Q: What is the target, and where does the binder sit?

A: It is a KilA-N DNA-binding domain-containing protein from unclassified Candidatus Omnitrophota, possibly just one domain. The site is mostly helical, bordered by strands and loops. The binder is an 82-residue helical minibinder.

Q: The target sequence is MKNRIPQERGKPRTYVIRGQEVMLDRDLAKFYGVSLGVFNTRINRHIDRFPADFMFQLTEEELEYLKRWEPALNKLKFNEKPCVFAEAGLLMLSSILKSKKAVQVSIGIIRVLFKTHK

The starting binder is MIEEEFYKMDEKLIKLLNEGDREAFIDAKERKVRLYVRYRRARLSSEEWRELFRALVRLVERLARGEGDESELEEFLKRFRR

Co-folded model of the target and the binder:
């Protein structure tokens, strides 16, 4: 065996914020193959479907804490604060995004989580 | 009773998806998501919920890549249905 330090295939990164397991907006945008700008535009058009128990914006304190664990966030511009998505928000996202990936995710969610098999 | 509500929502979601009425589909899915999350939060410990979330994230990633392999999450869910 030669090379080396095998990079462990990255698990999708999740965090615990306000006692909830959550995922960052930018990581979810990457999953769906859309820019963060397109992602946010779609969210804003459907903002009434994302109450605080689905999605929330990090406070300054929460962001500073998260930067200790996710150094990539140190590249954020001044006053830029990510949103994070809890389980309900994660499940809801595929319905409001307009990509083929989002349709595939929506179908899979229905088949696994919302449909009972014998 | 809760399981019956899940079944009814699944049939409605499938019908709306097939009909192509996007706003109706989004509305119905939102109601289903709220019922599902309430149901799961009532039945899982905090640690089990976190495990479920991480498995769900991996499922979403695989589905977005067009792979469609739901086996990991289905096996996880069997542990809590049985």
């Amino acid at each position: 065996m030669k090379n080396r330090i095998p990079q462990e295939r990255g698990k999708p990164r999740t965090y615990v914020i306000r006692g909830q397991e959550v995922m960052l907006d930018r990581d979810l945008a990457k999953f769906y193959g859309v820019s963060l700008g397109v992602f946010n535009t779609r969210i804003n058009r459907h903002i009434d479907r994302f109450p605080a128990d689905f999605m929330f914006q990090l406070t300054e304190e929460e962001l500073e804490y998260l930067k200790r664990w996710e150094p990539a966030l140190n590249k954020l511009k001044f006053n830029e604060k990510p949103c994070v998505f809890a389980e309900a928000g994660l499940l809801m996202l595929s319905s409001i995004l307009k990509s083929k990936k989002a349709v595939q995710v929506s179908i899979g969610i229905i088949r696994v989580l919302f449909k009972t098999h014998k | 009773m809760i399981e019956e509500e899940f079944y009814k929502m699944d049939e409605k979601l499938i019908k709306l998806l097939n009909e192509g009425d996007r706003e109706a589909f989004i509305d119905a899915k939102e109601r289903k998501v709220r019922l599902y999350v309430r149901y799961r939060r009532a039945r899982l410990s905090s640690e089990e919920w976190r495990e479920l979330f991480r498995a769900l994230v991996r499922l979403v990633e695989r589905l977005a890549r067009g792979e469609g392999d739901e086996s990991e999450l289905e096996e996880f869910l069997k542990r809590f249905r049985r």

How are changes judged?

A: Each candidate alters the parent, the best binder so far, and replaces it only by ranking better. Structures and outcomes are computed, not measured, and may be mistaken.

Q: What do Glu23Asp, Glu61Asp and Leu63Tyr do? Binder Glu23 pairs with target Arg49, while Glu61 touches target Phe31, and Leu63 target Val105 and Gly108.

A: Computed binding goes down sharply. No reliable pose emerges, so contacts cannot explain why.

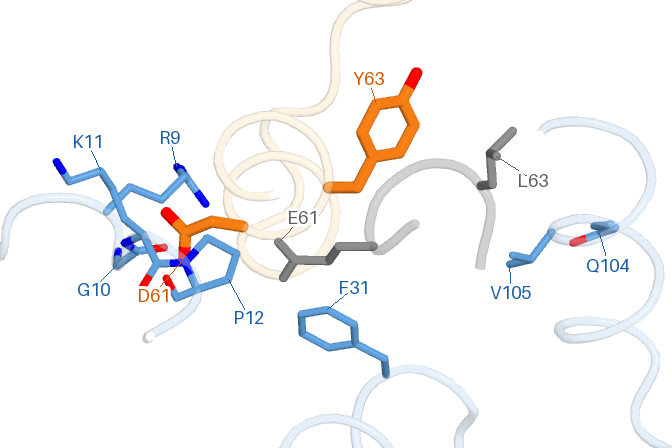
Leu63Tyr and Glu61Asp overlaid on the parent's pose, with old side chains gray, new ones orange, and target residues, including Phe31 and Val105, blue. Dashes in these pictures mark polar contacts in a single prediction; the text goes by what most predictions agree on, which may be fewer bonds.

Q: And Trp49Arg with Glu61Arg? In binder helix 3, Trp49 lies against target Gln20 and Glu21 and hydrogen-bonds to Glu87; Glu61 touches target Phe31.

A: The pair is predicted to strengthen binding and becomes the parent. Binder Arg49 has no lasting contact, but Arg61 meets target Pro12 and Phe31 and hydrogen-bonds to Gly10's backbone. Arginine's reach may help, though neither change is tested alone.

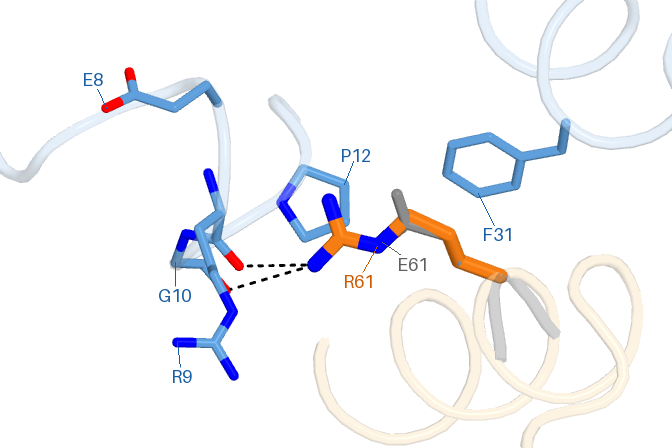
Glu61Arg with target Gly10, Pro12 and Phe31.

Q: What about Ile14Glu and Leu77Arg? Ile14 has no stable contact here, and Leu77 grazes target Val112, Leu113 and Thr116.

A: The candidate ranks about level, so the parent stays. Glu14 pairs with target Lys115, and Arg77 hydrogen-bonds to target Arg111's backbone. Such bonds may barely repay the cost of displacing water.

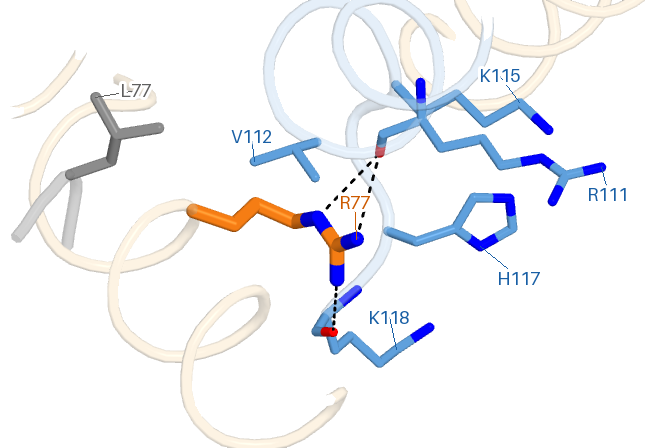
Leu77Arg near target Arg111 and Val112, with the parent overlaid on the new pose.

Q: How do Glu5Leu, Ile26Pro and Leu63Met fare? Glu5 has no regular partner; Ile26 touches target Arg49, Ser95 and Ile96, and Leu63 target Val105 and Gly108.

A: They come out far behind in the prediction, with no dependable pose. Proline lacks the backbone hydrogen a helix needs, so it may disrupt binder helix 2.

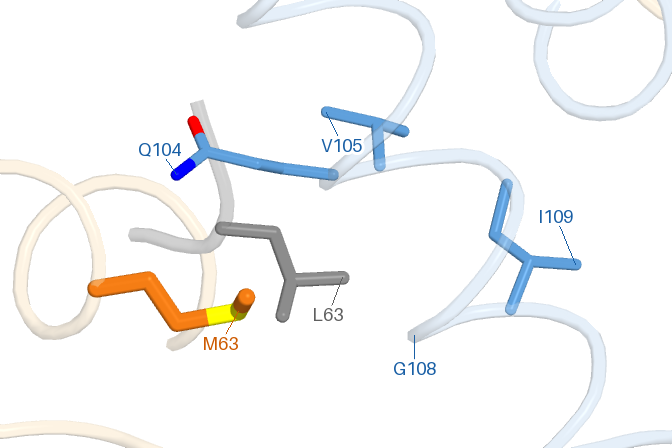
Leu63Met overlaid on the parent's pose near target Val105 and Gly108.

Q: What of Glu30Ile, Val60Pro and Arg65Ser? Glu30 pairs with target Arg49, Val60 rests on target Leu90 and Val105, and Arg65 brushes target Lys101.

A: This ranks far worse. The pose shifts, binder positions 23 and 30 lose their salt bridges to target Arg49, and Pro60 keeps only target Val105. Lost charge pairing and a distorted helix could both contribute.

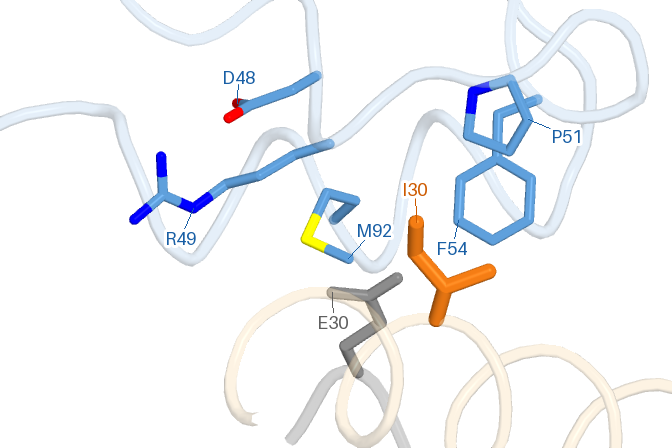
Glu30Ile with target Arg49, Pro51 and Phe54.

Q: Suppose the changes are Phe6Leu, Lys32Ala and Phe80Leu. Only Lys32 has a consistent contact, with target Phe114.

A: Computed binding goes up, and all three carry forward. Ala32 still meets target Phe114, Leu6 skims target Thr116, and binder Lys8's backbone hydrogen-bonds to Thr116. Removing charge beside an aromatic ring may help, but the credit cannot be separated.

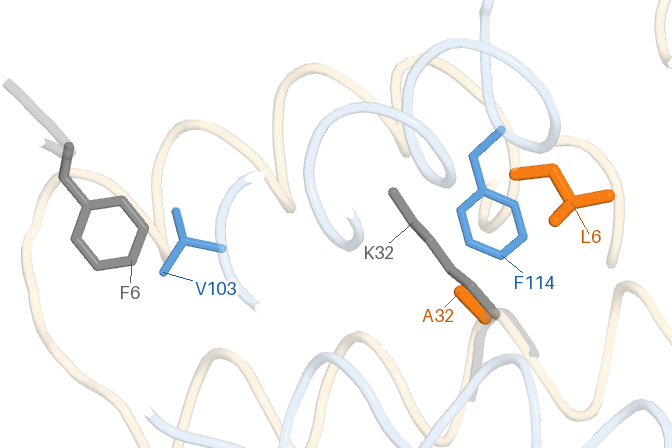
Lys32Ala and Phe6Leu with target Val103 and Phe114.

Q: What happens with Arg61Leu and Leu63Lys? Arg61 holds target Gly10, Pro12 and Phe31; Leu63 covers target Val105 and Gly108.

A: The pair is computed to be unfavorable. Leu61 keeps the packing without the hydrogen bond to target Gly10, and Lys63 brings charge beside nonpolar target Val105. Either could be costly.

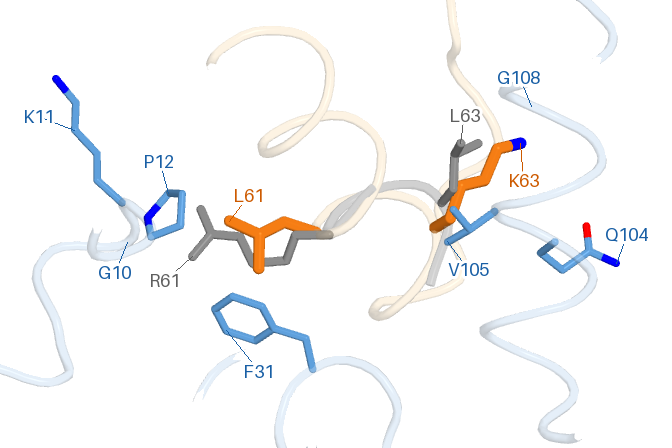
Arg61Leu and Leu63Lys with target Gly10, Phe31 and Val105.

Q: And Leu56Tyr, Leu63Trp and Glu70Asn? On the target, Leu56 contacts Glu87, Leu91 and Leu113, Leu63 contacts Val105 and Gly108, and Glu70 contacts Val112.

A: They are predicted to weaken binding. Tyr56 reaches target Leu90, and Trp63 target Ile109 and Val112, but binder Leu59 and Val60 lose Val112 and Leu90 respectively. The rings may crowd out their neighbors.

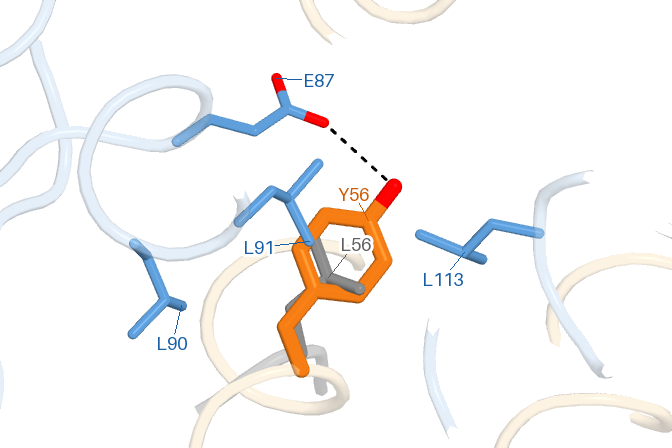
Leu56Tyr with target Glu87, Leu90, Leu91 and Leu113.

Q: How about Leu59Glu with Arg61Phe? Leu59 sits on target Val112, while Arg61 bonds to target Gly10's backbone.

A: The candidate comes out behind in the prediction. Glu59 puts an acid against nonpolar target Ile109, probably a poor match. Phe61 spreads over target Gly10, Lys11, Pro12 and Phe31 but cannot supply arginine's hydrogen bond.

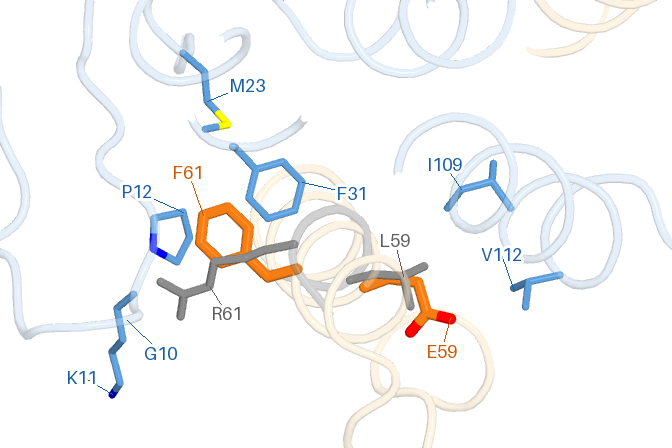
Arg61Phe and Leu59Glu with target Pro12, Phe31, Ile109 and Val112.

Q: What do Ile26Ala, Glu30Met and Tyr36Glu do? In helix 2, Ile26 touches target Arg49, Ser95 and Ile96, Glu30 pairs with that arginine, and Tyr36 covers target Leu91, Leu113 and Phe114.

A: Computed binding drops steeply. Ala26 retains only target Arg49, Met30 cannot form the salt bridge, and Glu36 leaves both target leucines while hydrogen-bonding to target His117. The lost packing and pairing probably outweigh that gain.

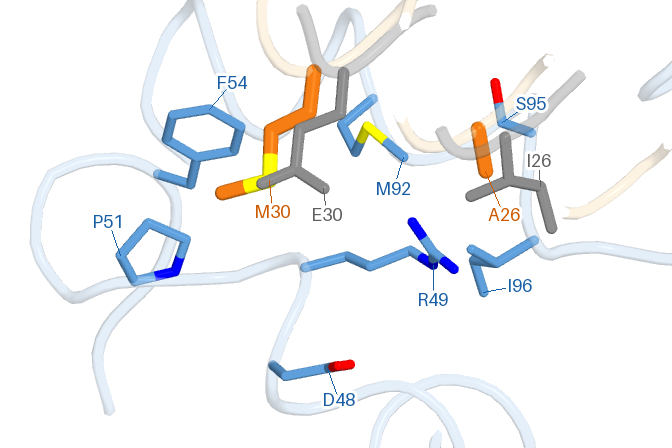
Glu30Met and Ile26Ala with target Arg49, Phe54, Ser95 and Ile96.

Q: What about Glu23Leu, Leu56Ser and Val57Ser? Glu23 pairs with target Arg49; Leu56 meets target Glu87, Leu91 and Leu113, and Val57 target Pro12, Met23 and Phe31.

A: This ranks worse. Leu23 only grazes target Arg49, Ser56 hydrogen-bonds to target Glu87, and Ser57 keeps just target Pro12. Serine seems too small and polar for these hydrophobic patches.

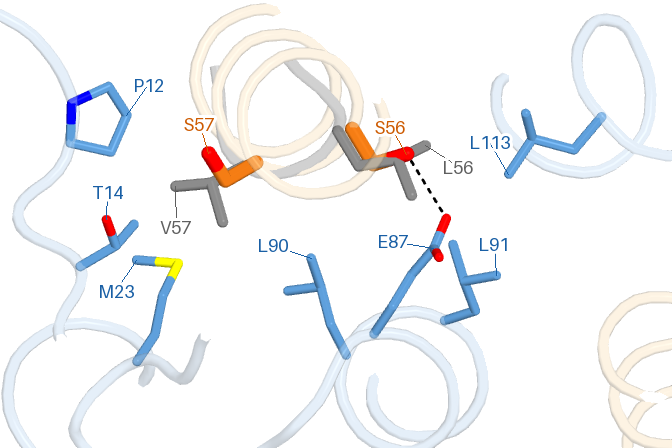
Val57Ser and Leu56Ser with target Pro12, Met23, Glu87 and Leu91.

Q: And Leu6Tyr, Glu23Ala and Leu73Asn? Leu6 skims target Thr116, Glu23 pairs with target Arg49, and Leu73 touches target Val112.

A: Computed binding is essentially unchanged, and the parent remains. Tyr6 meets target Phe114 and hydrogen-bonds to Leu113's backbone, while Asn73 keeps target Val112. Ala23 gives up the salt bridge, which appears dispensable or compensated here.

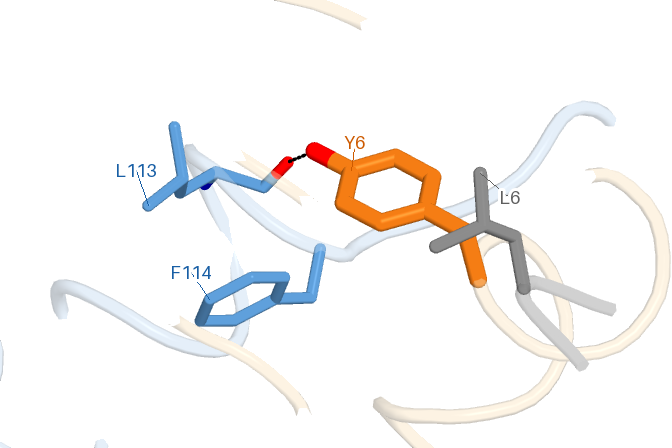
Leu6Tyr with target Leu113 and Phe114.

Q: How do Leu6Ser, Ala32Lys and Val57Phe fare? Leu6 brushes target Thr116, Ala32 touches target Phe114, and Val57 meets target Pro12, Met23 and Phe31.

A: They are computed to be strongly unfavorable. Lys32 returns charge beside target Phe114, Phe57 loses target Phe31, and binder Leu56 loses target Glu87 and Leu113. Position 57 may be too tight for a ring.

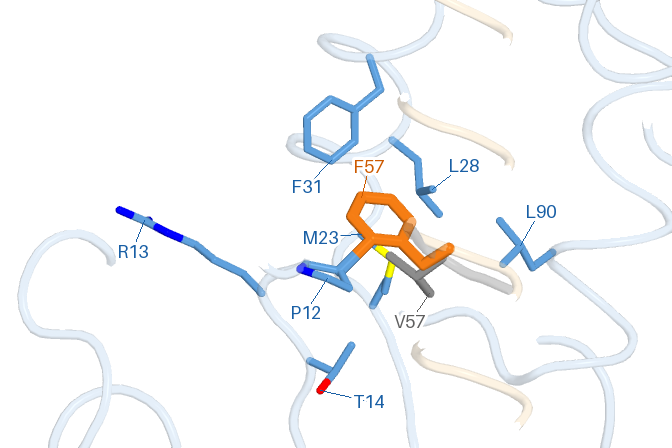
Val57Phe with target Pro12, Met23 and Phe31.

Q: What of Tyr7Val with Tyr36Pro? Tyr7 lightly contacts target Thr116, and Tyr36 covers target Leu91, Leu113 and Phe114.

A: The pair falls far behind in the prediction. Val7 rests on target Thr116, but Pro36 has no lasting contact. Proline probably strains helix 2 as well as uncovering that patch.

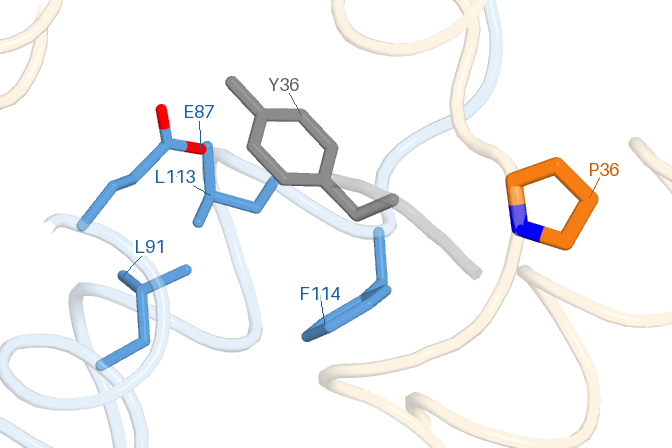
Tyr36Pro with target Leu91, Leu113 and Phe114.

Q: Suppose the changes are Leu13Lys, Tyr36Phe and Phe53Met. Leu13 touches target Ile110 and Phe114, Tyr36 target Leu91, Leu113 and Phe114, and Phe53 sits among target residues including Val22, Met23, Ala86 and Leu90.

A: They are predicted to weaken binding greatly, and no trustworthy pose results. Burying lysine or losing Phe53's ring could be responsible, but contacts cannot settle it.

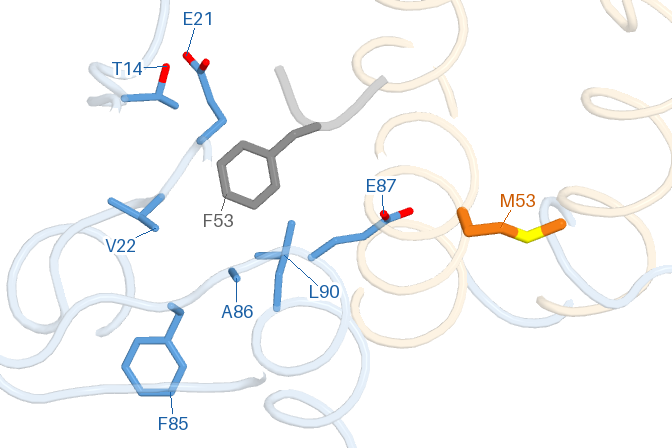
Phe53Met overlaid on the parent's pose near target Val22, Ala86 and Leu90.

Q: What do Asp10Ala, Glu11Asp and Lys29Met do? Asp10 touches target Phe114 and Lys115 and hydrogen-bonds to Thr116's backbone. Glu11 has no regular partner, and Lys29 hydrogen-bonds to target Ser94 and Leu91's backbone.

A: The candidate ranks better and becomes the parent. Ala10 keeps target Phe114 and Lys115, Asp11 pairs with that lysine, and Met29 lies against target Ser95, Ile109 and Phe114. Nonpolar packing may suit this spot better than charge, though no change is isolated.

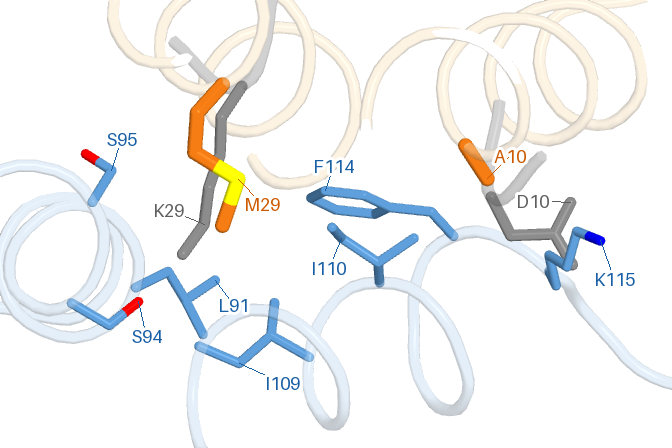
Lys29Met and Asp10Ala with target Ser95, Ile109, Phe114 and Lys115.

Q: Which design is best overall?

A: That one, which ranks far better than the start and has a confidently predicted interface. It carries Phe6Leu, Asp10Ala, Glu11Asp, Lys29Met, Lys32Ala, Trp49Arg, Glu61Arg and Phe80Leu.

Its sequence is MIEEELYKMADKLIKLLNEGDREAFIDAMERAVRLYVRYRRARLSSEERRELFRALVRLVRRLARGEGDESELEEFLKRLRR

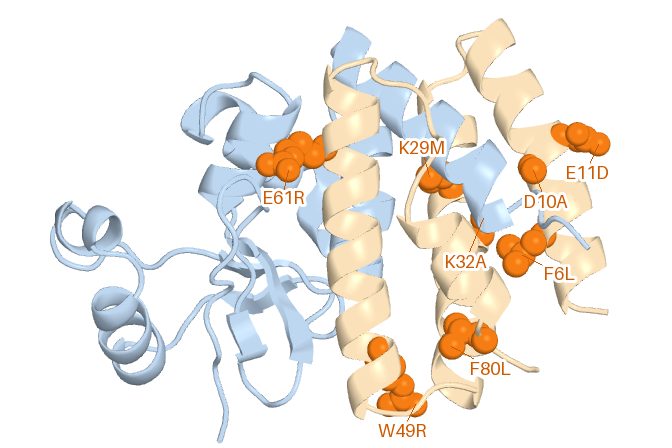
The final complex, with the target pale blue, the binder pale orange, and side chains differing from the start as orange spheres.

Q: What does this target want from a binder?

A: With the caveat that changes come in groups, the predictions favor uncharged packing around target Phe114, from binder Ala10, Leu13, Met29, Ala32 and Tyr36. They favor keeping binder Ile26, Phe53's ring, and medium aliphatic side chains at 56, 57, 59, 60 and 63. Charges suit the edges: binder Glu30 against target Arg49, Asp11 against target Lys115, and Arg61 reaching target Gly10's backbone. They disfavor prolines within the interface helices, large rings at 56, 57 or 63, and serines or charges replacing hydrophobic packing.